Interviewer: The target is a bacterial winged helix DNA-binding domain-containing protein.

Target sequence: MEINTIPEAFQTKLRLAVLSALLTGTKSFKELKTITSATDGNLGIQLNKLSEMEYLTIEKAFVNNKPQTTYTLTEFGRKQFKEYVELLESLLSSSE

Starting minibinder: MEEEEKEEFKAETMYFMERLEELAERIEELLENKVYDKKLKQFLEEQKDKLKTALKVLRDFLDDDDDKKKKKKRKKKKK

Folding the sequences together gives this model.
């Protein structure tokens, strides 16, 4: 089993949950916190790490004259999610 | 428009949900067949847990979107 082939961005529940949420569209920090049930500090750290890996972008927007930080999955991140699924399919098919 | 964008996200979400569900089922089958290698068993359990989390996120998106559409239709129905 080639455990080391799974990209770092997909190795934890929190990171996978964040990436899954962003597959469904741009999310605010509050929305991601609700979806993941993570603490503010941990979620913020993981979002910054995923941004450094170029999986998501961070944008400040104004909604009703109120600043909000939003997070959007990049094309690279979307492609990597698809490849992660394909990797798991391949690993599990060959595990016989 | 915004509804058309949601339809595209819905289609992609359903696509990934289907594949993730099949993966989770395959993992459960492997675990039921008595995996004796501790590292392999731990790996499979970790992937299963991660996949269940991802599926819940994607499933909640689909359910929430349907509820919002139904509520909007009821509000737009005139009195």
């Amino acid at each position: 089993m080639e455990i080391n082939t799974i990209p770092e961005a997909f190795q934890t529940k929190l990171r996978l949950a964040v990436l899954s949420a962003l597959l469904t569209g741009t999310k605010s920090f509050k929305e991601l916190k609700t979806i993941t049930s993570a603490t503010d500090g941990n979620l913020g750290i993981q979002l910054n790490k995923l941004s450094e890996m170029e999986y998501l972008t961070i944008e400040k927007a104004f909604v009703n004259n109120k600043p909000q930080t939003t997070y959007t999955l990049t094309e690279f991140g979307r492609k990597q999610f698809k490849e992660y699924v394909e990797l798991l399919e391949s690993l599990l098919s060959s595990s016989e | 428009m915004e509804e058309e964008e949601k339809e595209e996200f819905k289609a992609e979400t359903m696509y990934f949900m289907e594949r993730l569900e099949e993966l989770a089922e395959r993992i459960e089958e492997l675990l039921e067949n008595k995996v004796y290698d501790k590292k392999l068993k731990q790996f499979l359990e970790e992937q299963k847990d991660k996949l269940k989390t991802a599926l819940k996120v994607l499933r909640d998106f689909l359910d929430d979107d349907d509820d919002k559409k139904k509520k909007k239709k009821r509000k737009k129905k005139k009195k």

Designer: Every structure and outcome here is computed, and none is measured.

Interviewer: What do the binder substitutions L23->I, L30->M and D64->E do?

Designer: Predicted binding is about the same, so the starting design remains the parent, the best so far. I23 keeps the leucine's contacts with target L88 and E89 and adds L92. Position 30 still only grazes the target, and 64 makes no steady contact.

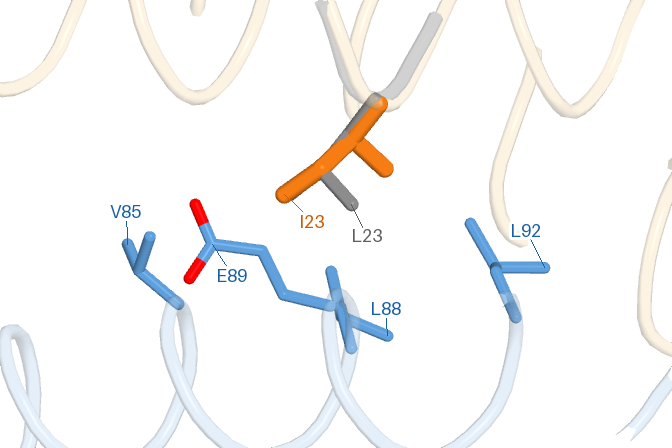
L23->I beside target L88, E89 and L92, with the old side chain gray, the new one orange and target residues blue. Dashes in these pictures mark polar contacts in a single prediction; some don't hold up in repeat predictions, and the text doesn't count them.

Interviewer: What about F16->Y, R19->S and F61->H?

Designer: Predicted binding is weaker. Both new rings keep the old contacts, but the short serine loses the salt bridge to target E89 and most of the contact with V85. That is a plausible cause, though it is not isolated.

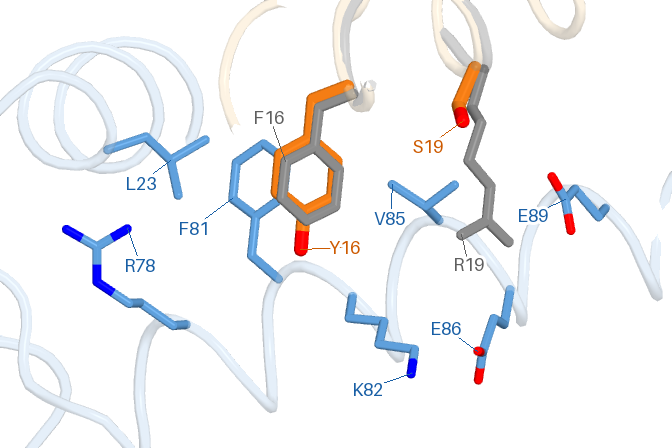
F16->Y and R19->S near target F81, K82, V85 and E89.

Interviewer: And I27->M, D49->Q and K50->N?

Designer: The calculation shows no real preference, so the parent stays. The binder gives up D49's salt bridge to target K13 and K50's hydrogen bond to the target F10 backbone. M27 adds packing against target L88, which may compensate.

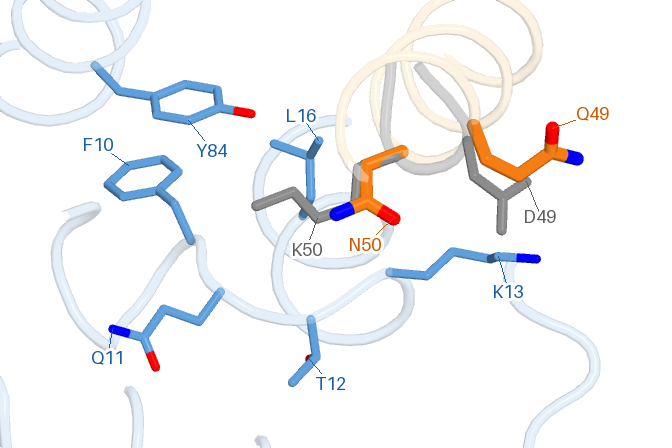
K50->N and D49->Q near target F10, Q11, T12 and K13.

Interviewer: How do Y15->G and L58->F fare?

Designer: Predicted binding hardly moves, and neither is kept. L58 contacts target S20, while the larger ring also reaches L23, T24 and F81. Y15 has little contact to lose, but glycine tends to destabilize helices and might offset the added packing.

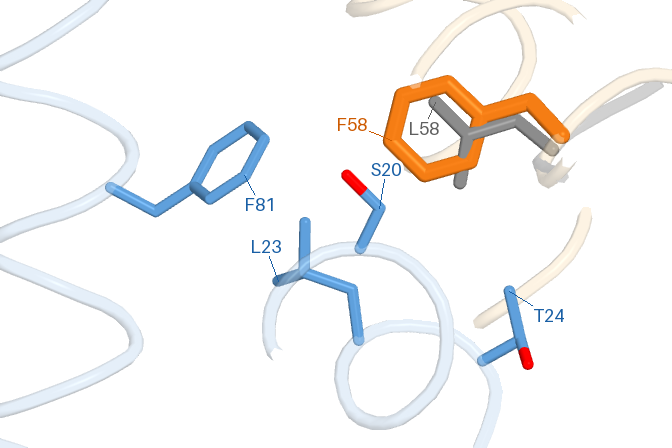
L58->F beside target S20, L23, T24 and F81.

Interviewer: What happens with F9->R, L20->F and V57->I?

Designer: Predicted binding is stronger, and this mutant becomes the parent. Where L20 only brushes target V85, F20 rests against both V85 and F81. I57 adds target A17 to the valine's contacts. Fuller hydrophobic packing may explain the gain, while R9 keeps the old contacts but brings a like charge near target R78.

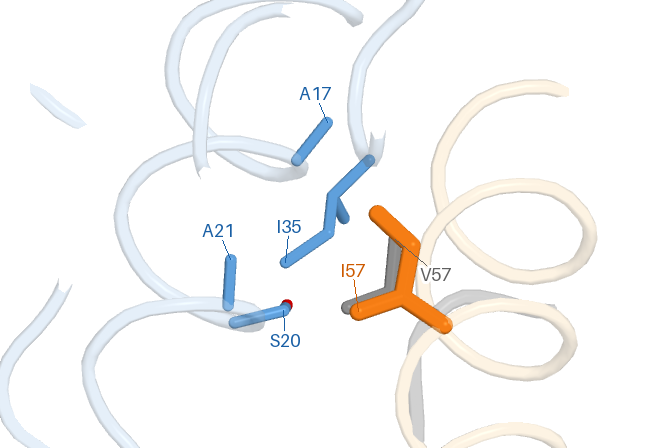
V57->I among target A17, S20, A21 and I35.

Interviewer: What about L23->I, D49->S and K76->P?

Designer: Predicted binding is level with the parent, which stays. I23 again reaches target L92, and S49 trades the salt bridge with target K13 for a hydrogen bond. P76 sits in a loop with no lasting target contact.

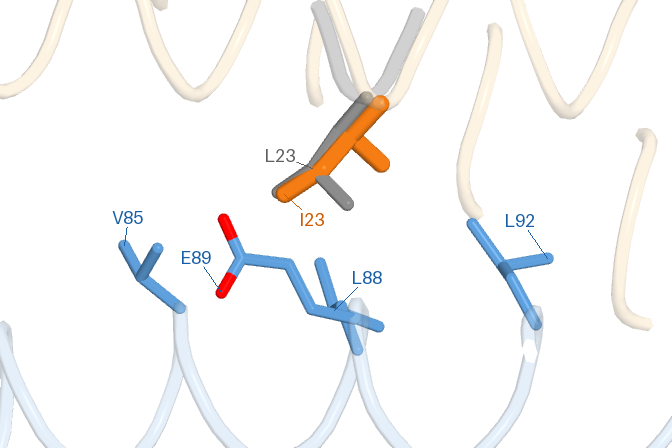
L23->I beside target V85, L88, E89 and L92.

Interviewer: And K34->N, Q47->Y and F61->N?

Designer: This mutant is strongly disfavored by the calculation. N61 hydrogen-bonds to target T24, but may be a poor replacement for the broad ring that covers it in the parent. Y47 gains packing on target L88 and N34 loses a faint touch on target E96, so the cause remains uncertain.

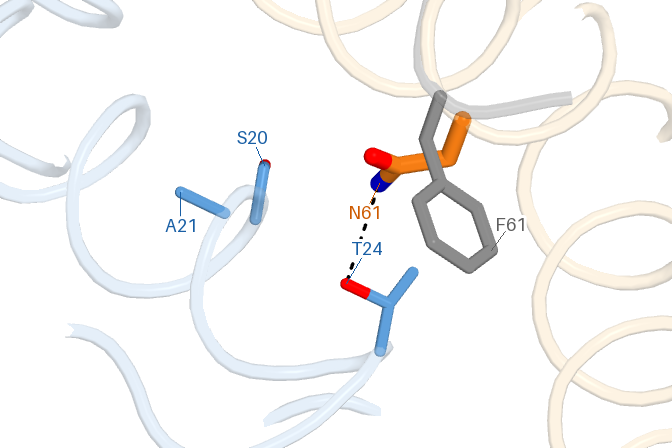
F61->N near target S20, A21 and T24.

Interviewer: What do F16->Y, L23->R and Q47->E give?

Designer: There is little predicted change, so none is carried forward. Y16 hydrogen-bonds to the target K82 backbone, and E47 to target Y84. R23 forms a salt bridge with target E89 as binder R19 loses its own, so that charge pair simply changes hands.

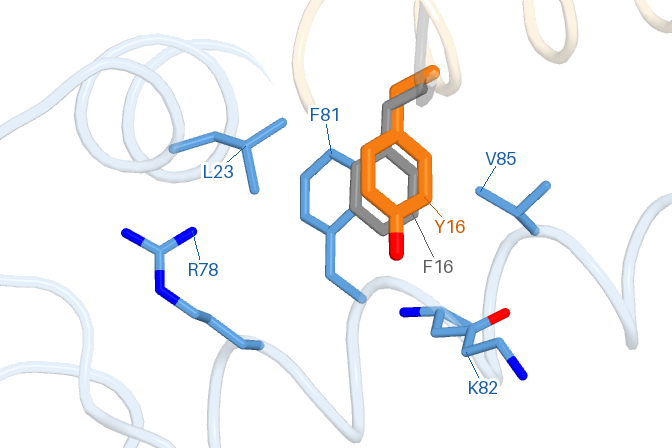
F16->Y beside target L23, F81, K82 and V85.

Interviewer: How about R19->N, T53->Y and A54->Y?

Designer: Together they are predicted to weaken binding. The tyrosines reach further, Y53 to target A17 and Y54 to target F81 and Y84. However, N19 loses the salt bridge to target E89, and binder D49 loses its bridge to target K13. The extra bulk apparently does not repay those losses.

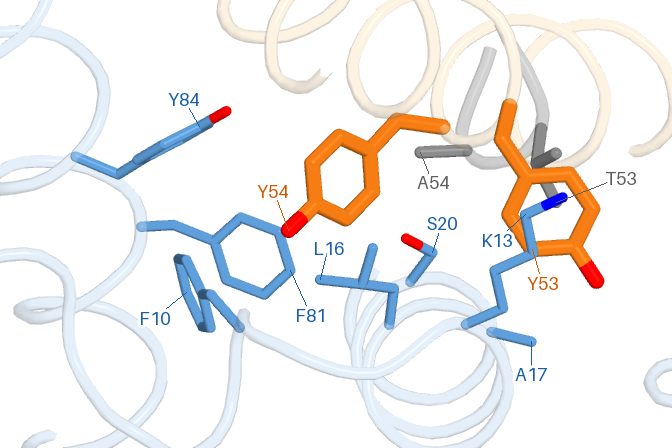
A54->Y and T53->Y near target K13, L16, A17, F81 and Y84.

Interviewer: What does F16->Y do alongside L58->F?

Designer: The pair is favored by the calculation and joins the parent. Y16 keeps the contacts with target L23, F81, K82 and V85, while F58 extends from target S20 to L23 and T24. That wider coverage is a likely contributor, although each substitution also appears in an earlier neutral mutant and neither can take sole credit.

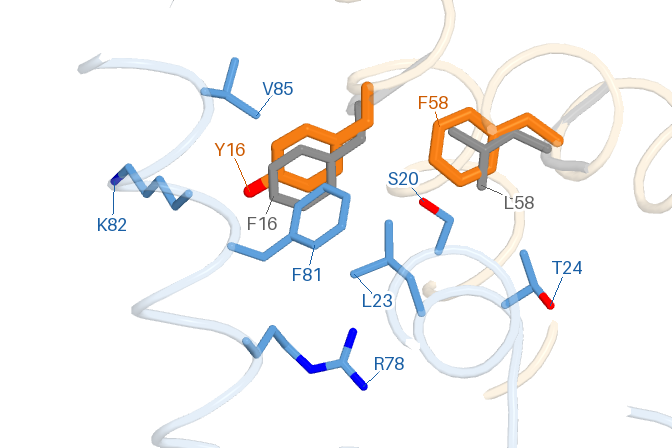
F16->Y and L58->F near target S20, L23, T24, F81 and V85.

Interviewer: And R19->I, F43->Y and I57->V?

Designer: Predicted binding is weaker. I19 touches target V85 and E89 but has no charge for the salt bridge. Y43 loses target I6, and V57 exchanges target A17 for S20. Any of these could contribute.

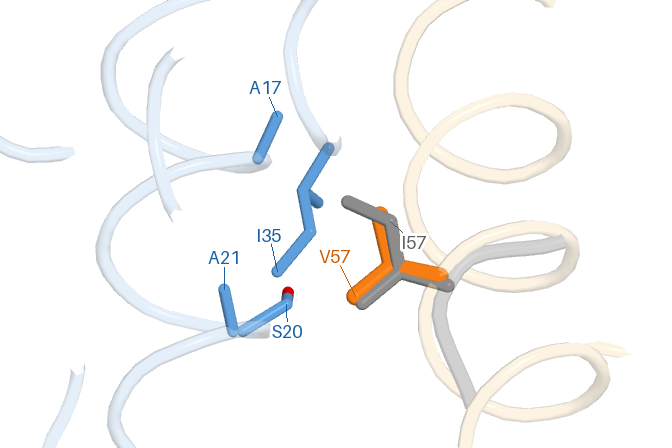
I57->V among target A17, S20, A21 and I35.

Interviewer: What about Y16->F with A54->D?

Designer: The calculation disfavors it. F16 keeps the tyrosine's contacts, and D54 hydrogen-bonds to target S20, but binder F58 loses target T24. A carboxylate pressed against hydrophobic target L16 may be costly, because it has to shed water.

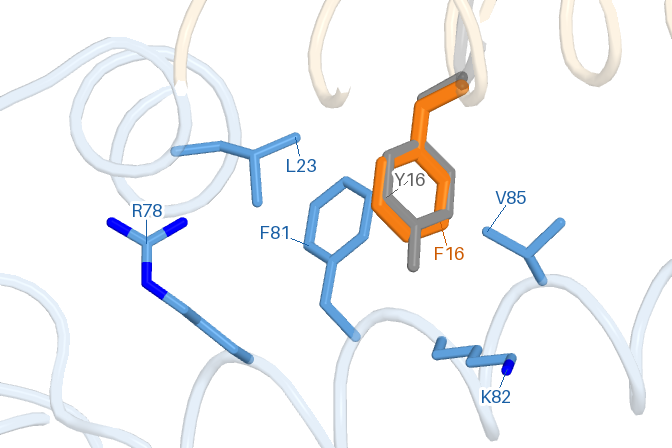
Y16->F beside target L23, F81, K82 and V85.

Interviewer: How do T13->Y, Q47->D and T53->A fare?

Designer: Predicted binding is much weaker. Y13 still meets target T24, A53 still meets target K13, and D47 gains a hydrogen bond to target Y84, so their own contacts do not explain it. Elsewhere, binder R9, E12 and D49 lose packing, which may reflect a shifted fit.

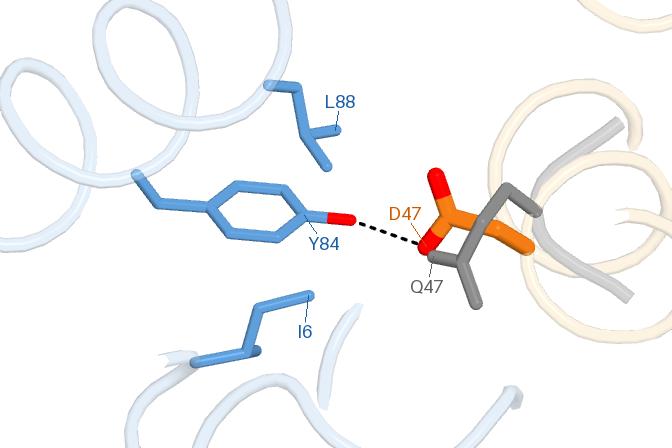
Q47->D near target I6, Y84 and L88.

Interviewer: And D49->E, K50->W and T53->E?

Designer: Predicted binding is essentially unchanged, and the parent stays. Both glutamates form salt bridges with target K13. W50, though, lacks the lysine's hydrogen bond to the target F10 backbone and its contact with target L16, so gains and losses may cancel.

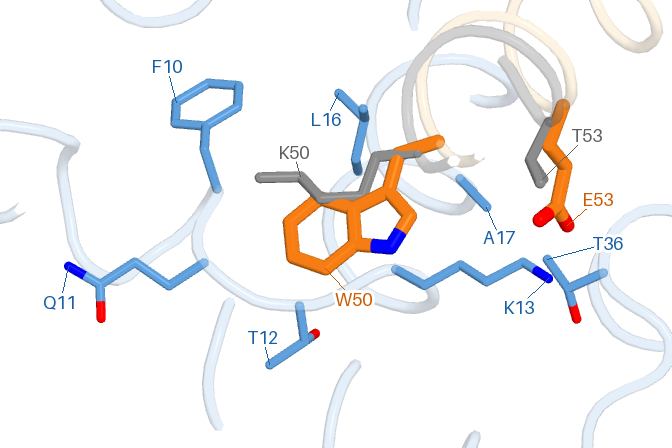
K50->W and T53->E near target F10, Q11, T12, K13 and L16.

Interviewer: What comes of L23->I, E29->R and L40->V?

Designer: They are predicted to strengthen binding, and all three enter the parent. I23 adds target L92, V40 keeps target M1, and R29 has no steady contact. Nearby, binder R26 gains a hydrogen bond to target S93, and binder L30 settles against target S95 and E96. Since earlier mutants with I23 are neutral, the gain may depend on the combination.

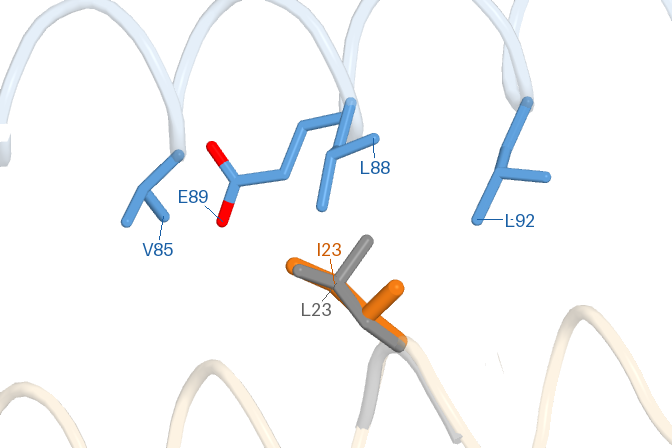
L23->I near target L88, E89 and L92.

Interviewer: What about R26->K and K39->R?

Designer: The calculation rates this mutant about equal to the parent, and it is not kept. K26 preserves the salt bridge to target E96 and hydrogen-bonds to the target L92 backbone instead of S93, suggesting that either positive side chain serves. R39 adds contact with target I3.

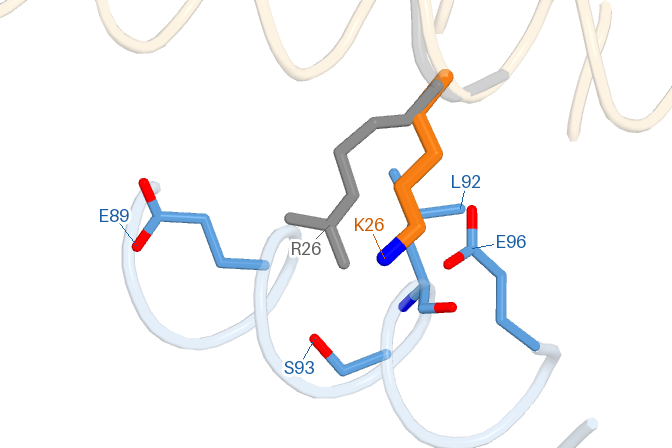
R26->K beside target L92, S93 and E96.

Interviewer: And R26->Y with A54->N?

Designer: Predicted binding is far weaker. Y26 still lies against target L92 but loses the hydrogen bond to S93 and the salt bridge to E96. N54 hydrogen-bonds to target S20 and the A17 backbone, yet puts a larger, polar group against L16. Either substitution could be responsible.

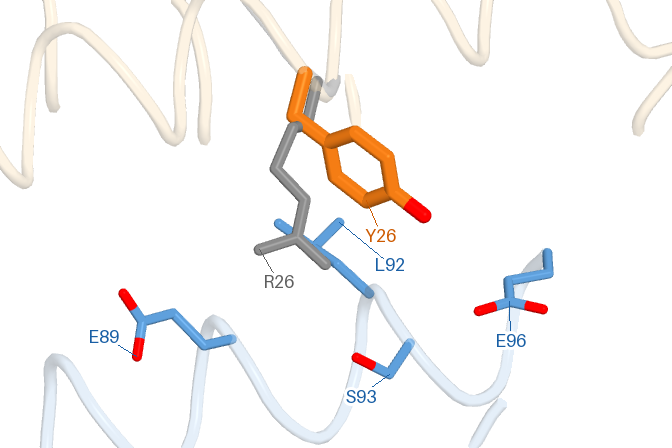
R26->Y beside target L92, S93 and E96.

Interviewer: What do E12->A, F20->V and A54->R do?

Designer: They are heavily disfavored by the calculation, and the binder cannot be placed reliably, so only the parent's contacts offer clues. Alanine cannot reproduce E12's salt bridge to target R78, valine offers target F81 and V85 less surface, and arginine may crowd target L16.

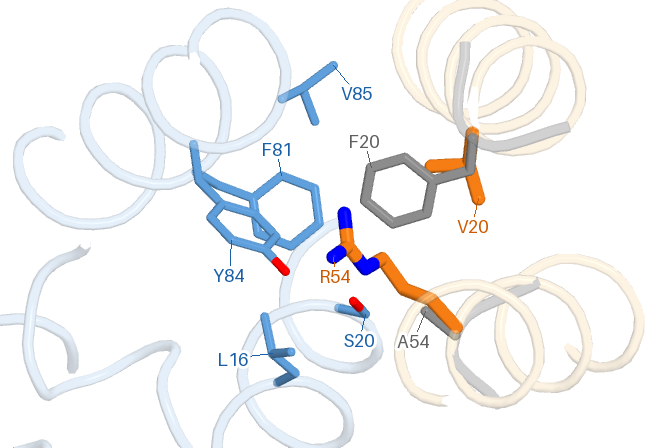
A54->R and F20->V with target L16, S20, F81, Y84 and V85.

Interviewer: How about Y16->D, I23->F and L30->H?

Designer: Predicted binding is much weaker, with no trustworthy model of the complex. Aspartate replaces a ring lying against target L23, F81 and V85, a largely nonpolar patch that probably suits a charge poorly. F23 might also crowd target L88 and L92, and H30 might disturb packing at target S95 and E96.

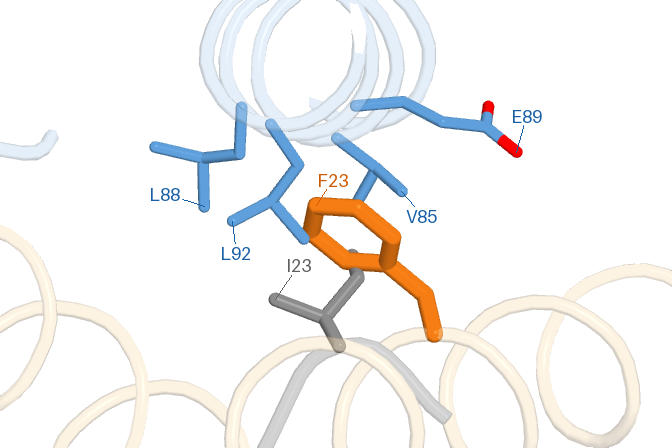
I23->F with target V85, L88, E89 and L92.

Interviewer: Which design comes out best overall?

Designer: It is the parent carrying F9->R, F16->Y, L20->F, L23->I, E29->R, L40->V, V57->I and L58->F. Its predicted binding is far stronger than the starting design's, and its interface is modelled with confidence.

Final sequence: MEEEEKEERKAETMYYMERFEEIAERIERLLENKVYDKKVKQFLEEQKDKLKTALKIFRDFLDDDDDKKKKKKRKKKKK

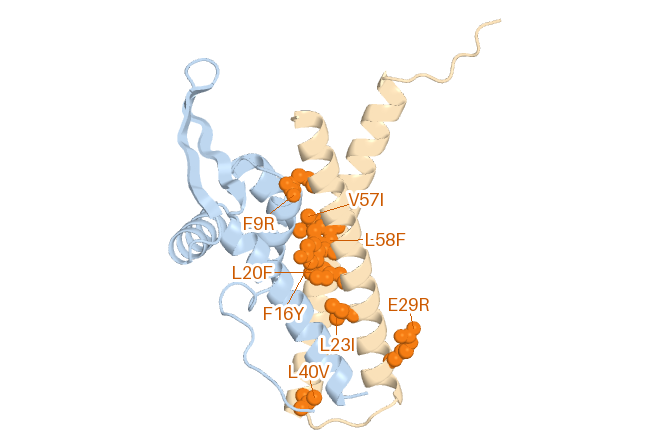
The final complex, with the target pale blue, the binder pale orange and side chains that differ from the start as orange spheres.

Interviewer: What does this target want from a binder?

Designer: The predictions favor two helices with broad hydrophobic contact, supported by salt bridges. Because substitutions come in groups, the preference at each position is an inference.

On the first binder helix, they favor aromatic rings at 16 and 20 against target F81 and V85, and aliphatic side chains at 23 and 27 around target L88 and L92. They also favor complementary charges: E12 for target R78, R19 for target E89, and arginine or lysine at 26 for target E96.

On the second helix, they favor isoleucine at 57 against target A17, A21 and I35, phenylalanines at 58 and 61 around target T24, and F43 against target I3 and I6. Binder positions 49 and 50, near target K13, appear more tolerant.

The predictions argue against enlarging binder A54 beside target L16, removing the positive charge at 19 or 26, or putting a polar residue at 61, since every mutant that does so is disfavored. Added hydrogen bonds alone are no assurance of stronger predicted binding. The favored mutants extend hydrophobic packing while keeping the existing salt bridges.